User: An exposed leucine on a helix of my target, a GGDEF domain-containing protein, lies against side chains from helices 2 and 3 of a 63-residue minibinder.

Target: MESLALHDALTGLPNRRLLFDRLELAIAHAHRNKSSIAVLYLDLDGFKQINDTLGHDAGDALLAMVANRLVSAVRQEDTVARLSGDEFVIALWEMNHTDHAGTLAAKLILALAQPYRIQGGDVSVTASIGVALYSPHGETAETLMKRADTALYEAKRKGRNGYCFAASLPERAMAHA

Starting binder: MPDHPKEDKKKYRSIRRRLKRLAKKGNKEAKEILELLENFWKQGNAKILHTAKEAVDILEKRE

Predicted complex (target, then binder):
């Protein structure tokens, strides 16, 4: 069955392959309908410390709980994927307002910071998020993912536990992506 | 309830009031964010005020 080829074994979320397949379809649809999509690239602040301190079983439990919170925060048509380790991506389908990506990012920052009950104790982590929009930040799945990842790095650099939108490409580069 | 600094209490009340107004008008995103904000506040956590303010600024622009 193709389920394991397309889904992360720990969380059941779409993997990188399924995410890209869906994002390519979303971009083609958005191009035809002049609508917008967003990529939110996220990782957990301090996840390595959780593994080092509480062990890998605790880290796995945390990742599963994070996955559940992410799925609960988005609509059925949106995609939540786990790429590796503590890296997750959300693809937002058919946004009417580009502001939706910002409000979702803020909501996710807040939701993921709520305590987790692990091994009989409360564990807290925060998340950092980079956001890229079709089409001002890219017109291909690869470009959107790369730009969202760069924006994630900026969110971490600015203090973590927050989000950043991708910067515009250097002048004239946007014409050829 | 946990004791919060005076400056944080002022911020919290302002953000909370703005979110409540939007939620009463049917804004589901504002309602969800309000619930998260209030839960953090009851836990004594004021670190989320900046993020909550960013969210309400965005939502009010959309009005």
């Amino acid at each position: 069955m193709e389920s394991l080829a397309l889904h992360d074994a720990l969380t059941g979320l779409p993997n990188r392959r399924l995410l890209f397949d869906r994002l390519e379809l979303a971009i083609a649809h958005a191009h035809r309908n002049k609508s917008s999509i967003a990529v939110l690239y996220l990782d957990l602040d301090g996840f390595k410390q959780i593994n080092d301190t509480l062990g890998h079983d605790a880290g796995d439990a945390l990742l599963a709980m994070v996955a559940n919170r992410l799925v609960s925060a988005v609509r059925q048509e949106d995609t939540v994927a786990r790429l590796s380790g503590d890296e997750f991506v959300i693809a937002l389908w058919e946004m009417n307002h580009t502001d939706h990506a910002g409000t979702l990012a803020a909501k996710l920052i807040l939701a993921l910071a709520q305590p987790y009950r692990i091994q009989g104790g409360d564990v807290s982590v925060t998340a950092s998020i980079g956001v890229a929009l079709y089409s001002p930040h890219g017109e291909t799945a690869e470009t959107l993912m790369k730009r969202a990842d760069t924006a994630l790095y900026e969110a971490k650099r600015k203090g973590r536990n927050g989000y950043c939108f991708a910067a515009s490409l250097p002048e004239r580069a946007m014409a050829h992506a | 309830m946990p004791d919060h600094p005076k400056e944080d209490k002022k911020k919290y009340r302002s953000i909370r009031r703005r979110l409540k107004r939007l939620a009463k008008k049917g804004n589901k995103e504002a309602k969800e964010i309000l619930e998260l904000l209030e839960n953090f506040w009851k836990q004594g956590n004021a670190k989320i005020l900046h993020t909550a303010k960013e969210a309400v600024d965005i939502l009010e622009k959309r009005e």

How do they fit together?

Model: That is the target's Leu110, met by the binder's Leu36 and Phe40 from helix 2 and Ile48 and Thr51 from helix 3. Nearby, binder Glu32 forms a salt bridge with target Lys107. All structures and outcomes here come from comparing computed models, not from measurements.

Each step mutates the parent, meaning the best design so far. Residues numbered 97 and above are the target's, and the others we discuss are the binder's.

User: At the end of helix 3, Ile58 rests on Asp99, Gly102 and Thr103, and Arg62 on His97. After Ile58Leu/Arg62Asn, does the binder bind more or less avidly?

Model: More avidly, the prediction suggests, so this becomes the parent. Leu58 keeps Asp99 and Gly102, and Asn62 meets Asp99. Elsewhere, Lys61 gains a salt bridge to Asp99 and Ile33 reaches Lys107, while Glu29 loses its hydrogen bond to Thr103 and Glu32 its packing against Lys107. The new charge pair may help, but neither mutation can be credited alone.

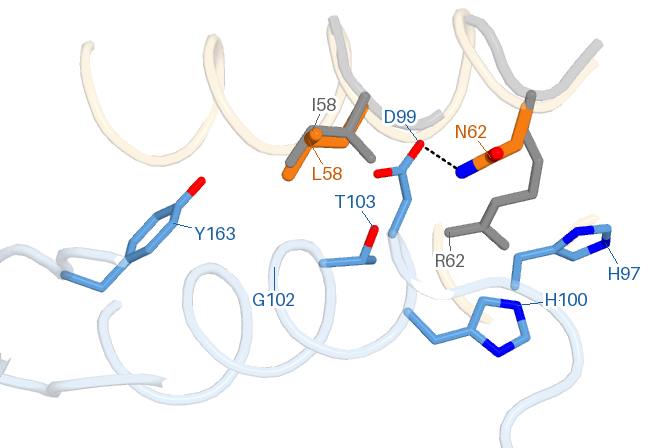
Ile58Leu/Arg62Asn near His97, Asp99, Gly102 and Thr103, with old side chains gray, new ones orange and target residues blue. Dashes in these pictures mark polar contacts in a single prediction; a bond that most other predictions lack is treated as absent in the text.

User: Glu54 in helix 3 grazes Tyr163. Does Glu54Trp raise, lower or preserve binding?

Model: It lowers predicted binding sharply, leaving no reliable placement for the binder. The bulky indole may not fit here, though the old contact is too slight to explain much.

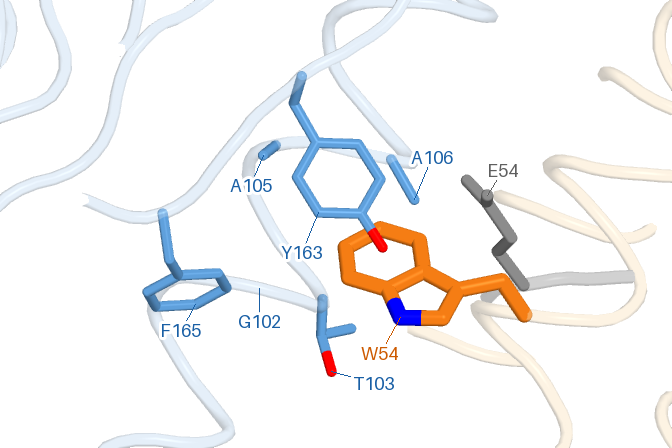
Glu54Trp beside the target's Ala106, Tyr163 and Phe165.

User: Ala52, also in helix 3, just reaches Leu110. Would you expect Ala52Asn to destabilise the complex?

Model: Yes, severely, and no dependable arrangement is predicted. A larger, polar amide is probably hard to accommodate beside that hydrophobic leucine.

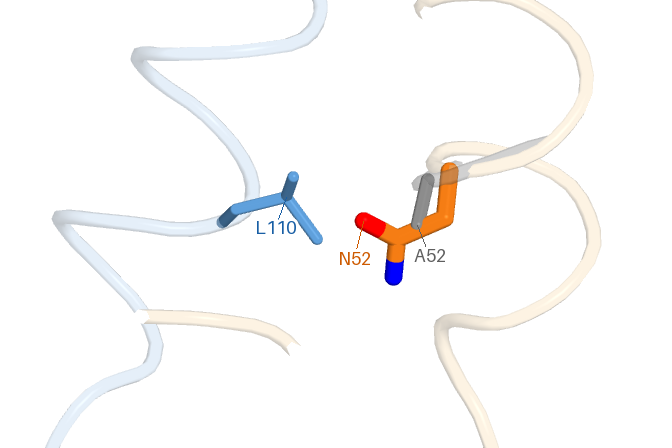
Ala52Asn next to the target's Leu110.

User: One turn along, Ala55 brushes Ala106. Does binding get worse or better with Ala55Asp?

Model: Much worse, by prediction, and the binder's position becomes uncertain. Pressing a carboxylate against the target helix would likely strip away its water without supplying a partner.

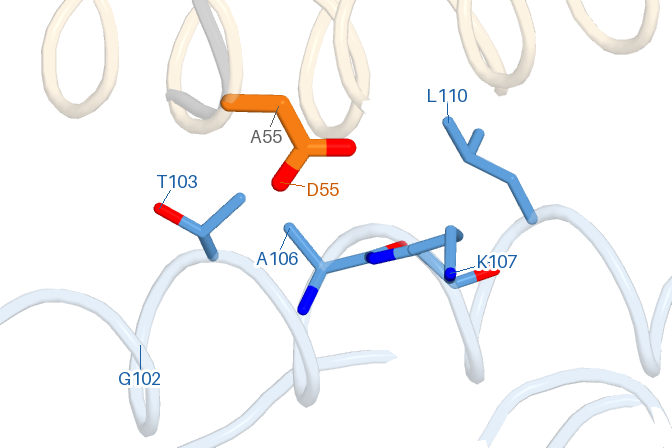
Ala55Asp laid onto the parent's pose, near Thr103, Ala106 and Lys107.

User: Ile33 in helix 2 leans on Lys107. With Ile33Asn/Ala55Arg, which also replaces that alanine by Ala106, is binding more or less avid?

Model: Far less avid in the model, with no trustworthy bound structure. Arginine may crowd a tight space and asparagine may forfeit nonpolar packing, but their effects cannot be separated.

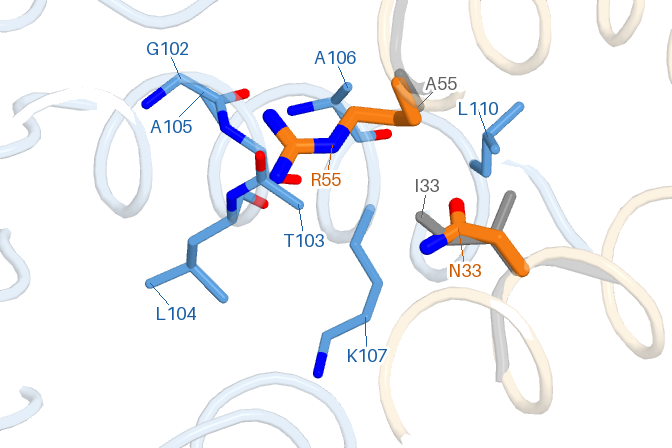
Ile33Asn/Ala55Arg laid onto the parent's pose, near Thr103, Ala106, Lys107 and Leu110.

User: Glu29 in helix 2 now lies against Lys107, and Leu59 in helix 3 against Thr103. What does Glu29Tyr/Leu59Trp do to binding?

Model: It is predicted to lower it greatly, and the new contacts cannot be read reliably. Two aromatic side chains may be too bulky here, although either alone could be responsible.

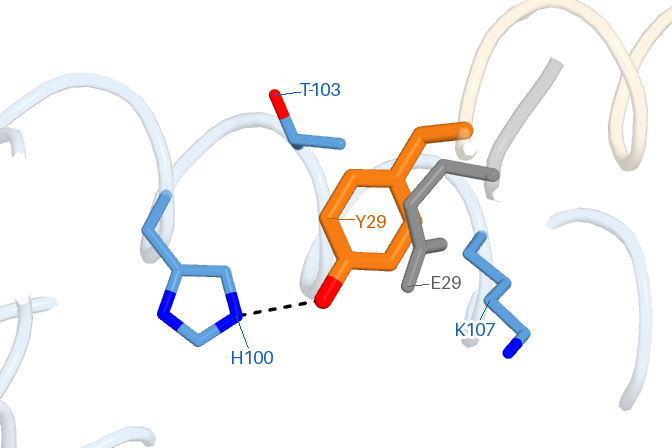
Glu29Tyr with the target's His100, Thr103 and Lys107.

User: Lys61 in helix 3 touches Asp99 and pairs with its charge. Would Lys61Ala destabilise the complex?

Model: No, modelled stability stays about the same, and the parent is retained. Ala61 hardly reaches Asp99, while Glu32 regains its packing against Lys107. Perhaps that compensates, or perhaps the lysine's salt bridge is worth little in competition with water.

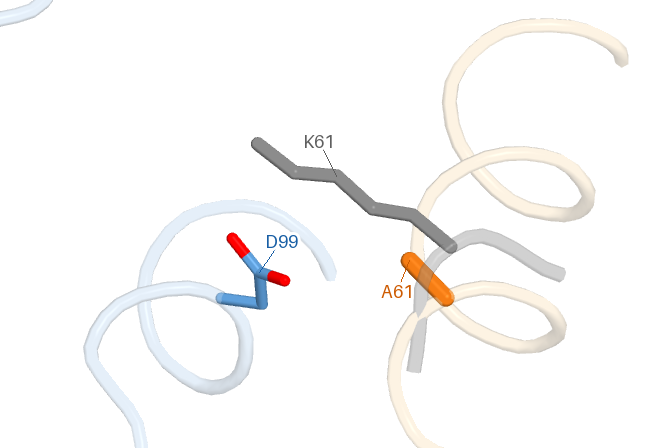
Lys61Ala opposite the target's Asp99.

User: Lys47 in helix 3 has no lasting contact with the target. Is binding worse or better with Lys47Arg?

Model: Neither, according to the prediction, so Lys47 stays. Arginine finds no steady partner either and keeps the same charge, which probably explains the indifference.

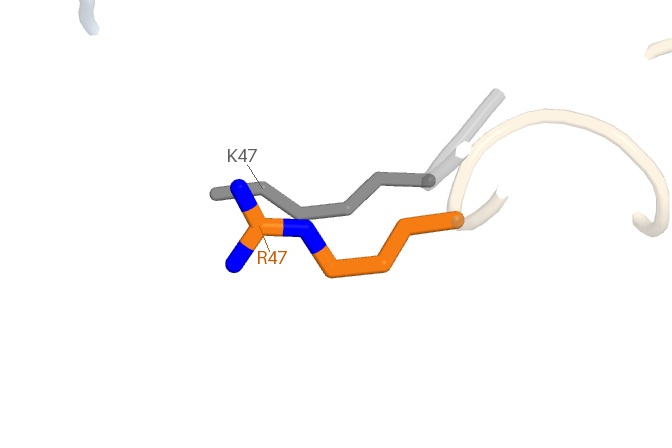
Lys47Arg, with no target residue close enough to draw.

User: Back at Ala52, on the fringe of Leu110, does Ala52Leu make binding more or less avid?

Model: Much less avid, the model suggests, and no clear docking emerges. Since polar asparagine and nonpolar leucine both fare badly, size is the likely constraint.

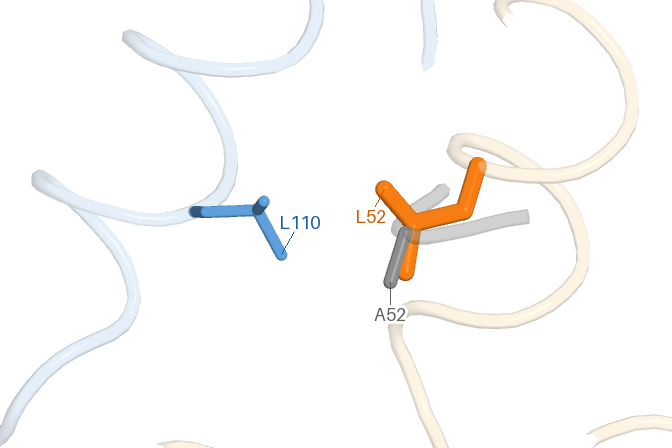
Ala52Leu beside the target's Leu110.

User: In helix 2, Ile33 contacts Lys107, while Leu36 sits against Leu110, Ala111 and Gln114. Does Ile33Leu/Leu36Phe raise, lower or preserve binding?

Model: It lowers computed binding. Both new side chains keep the same partners, so the contacts do not explain the loss. A poorer fit at either position is possible.

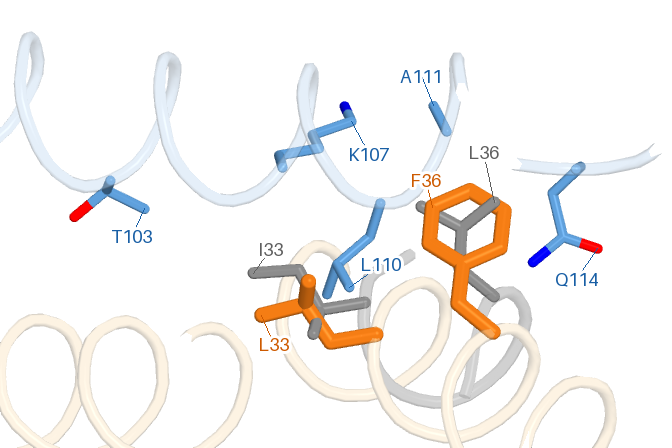
Ile33Leu/Leu36Phe facing Lys107, Leu110, Ala111 and Gln114.

User: Would Leu36Ser, changing only that leucine against Leu110, Ala111 and Gln114, destabilise the complex?

Model: Yes, a large loss of stability is predicted, with no convincing bound arrangement. Small, polar serine presumably cannot cover the nonpolar patch as leucine does.

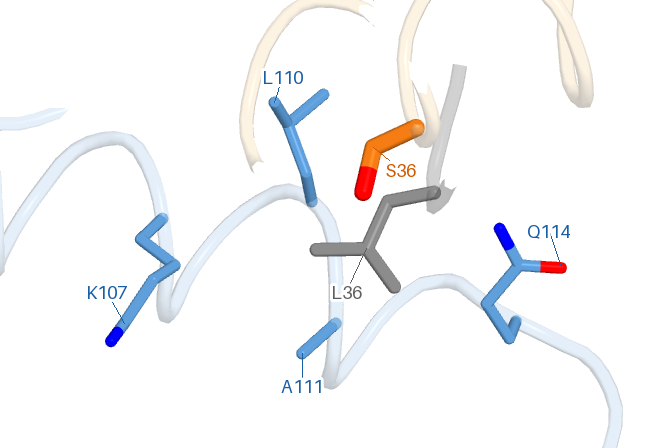
Leu36Ser near the target's Leu110, Ala111 and Gln114.

User: Returning to Lys61 and its salt bridge with Asp99, does binding get worse or better with Lys61Arg?

Model: Better, by prediction, making this the new parent. Arg61 keeps the salt bridge, though not the lysine's packing. Its guanidinium group may engage the carboxylate more effectively, which would explain a gain where lysine seems no more useful than alanine.

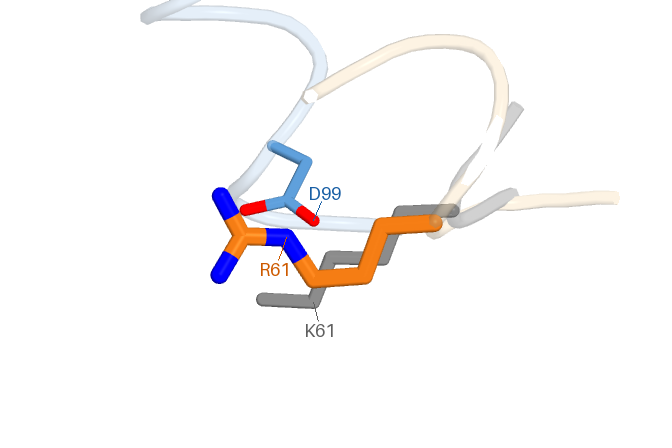
Lys61Arg with the target's Asp99.

User: Phe40 in helix 2 covers Leu110, Ala113 and Gln114. After Phe40Leu, does the binder bind more or less avidly?

Model: Far more avidly in the model, and the mutation is carried forward. Leu40 touches the same residues, while farther away Glu29 recovers its hydrogen bond to Thr103, Leu58 settles against Thr103, and Asn62 gains a hydrogen bond to His97. The smaller side chain may let both helices seat more closely.

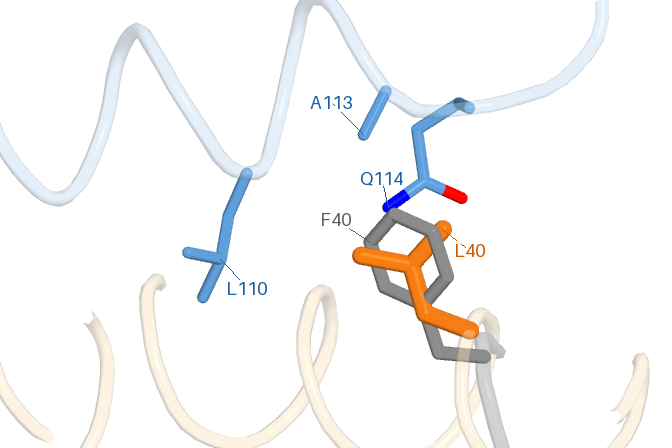
Phe40Leu against Leu110, Ala113 and Gln114.

User: Asn62 now touches and hydrogen-bonds to both His97 and Asp99. Does Asn62Ser raise, lower or preserve binding?

Model: It roughly preserves predicted binding, and the parent stands. Ser62 only skims Asp99, so those bonds at the helix end probably contribute little.

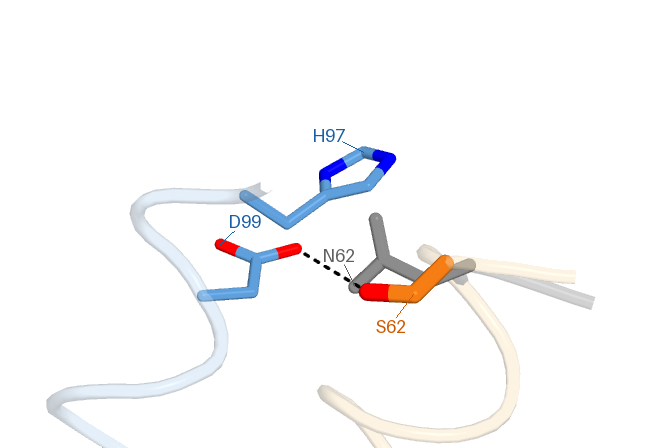
Asn62Ser near the target's His97 and Asp99.

User: Thr51 in helix 3 nestles among Ala106, Ile109 and Leu110. Would you expect Thr51Asp to destabilise the complex?

Model: Yes, the modelled complex is less stable. Asp51 keeps only Ile109. Glu54 gains a hydrogen bond to Tyr163, but Glu29 loses its bond to Thr103, and packing is lost between Glu32 and Lys107 and between Leu58 and Thr103. A charge on this nonpolar patch probably shifts the binder.

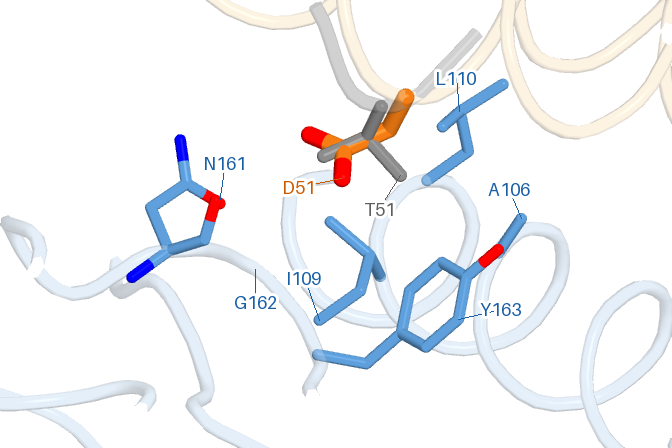
Thr51Asp among Ala106, Ile109, Leu110 and Tyr163.

User: Ile33 still rests on Lys107. Is binding worse or better with Ile33Trp?

Model: Much worse, as computed, and the binder has no settled placement. Tryptophan probably needs more room than the space beside Lys107 offers.

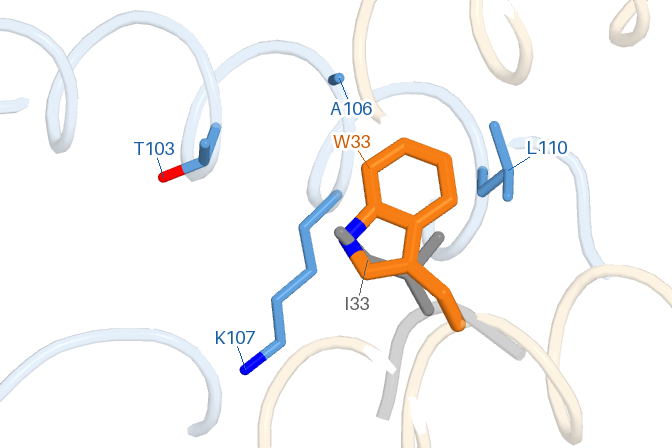
Ile33Trp near Thr103, Ala106, Lys107 and Leu110.

User: Glu32 in helix 2 lies along Lys107 and forms a salt bridge with it. After Glu32Pro, is binding more or less avid?

Model: Apparently neither; predicted binding looks unchanged, and Glu32 stays. Pro32 makes only glancing contact with Lys107, suggesting that the bridge is dispensable. Proline usually strains a helix, and the contacts do not explain why it is tolerated.

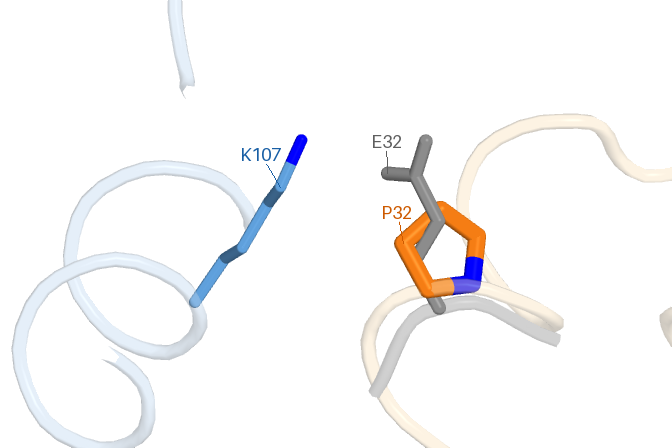
Glu32Pro beside the target's Lys107.

User: Which design comes out best overall?

Model: The one carrying Phe40Leu/Ile58Leu/Lys61Arg/Arg62Asn. It is predicted to bind far better than the starting binder, with a confidently modelled interface.

Final binder: MPDHPKEDKKKYRSIRRRLKRLAKKGNKEAKEILELLENLWKQGNAKILHTAKEAVDLLERNE

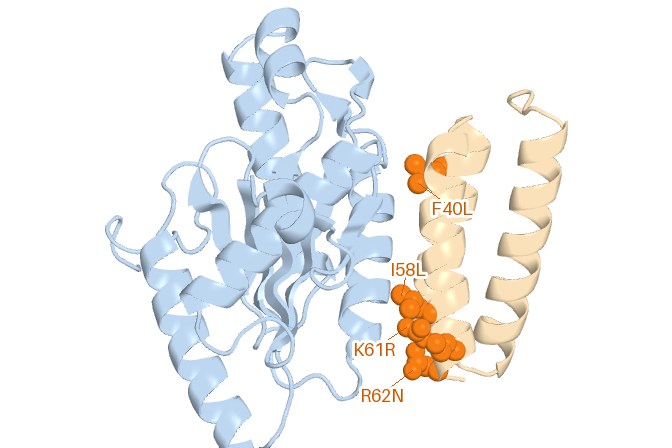
The whole final complex, with the target pale blue, the binder pale orange and the side chains that differ from the start as orange spheres.

User: So what does this target want from a binder?

Model: The predictions favor moderately sized, uncharged side chains around the target's Leu110, supplied by the binder's Leu36, Leu40, Ile48 and Thr51. Leucine is strongly preferred to phenylalanine at position 40. Ile33 extends the packing to Lys107, and Leu58 and Leu59 extend it to Thr103. Alanine is favored over the replacements tried at 52 and 55, probably because space is tight, so a faint contact does not mean there is room to grow.

Among the polar contacts, the predictions favor arginine at 61, opposite Asp99, while positions 32, 47 and 62 tolerate the changes tried. They argue against aspartate at 51 or 55, tryptophan at 33 or 54, larger residues at 52, tyrosine at 29 together with tryptophan at 59, and shrinking Leu36 to a polar serine.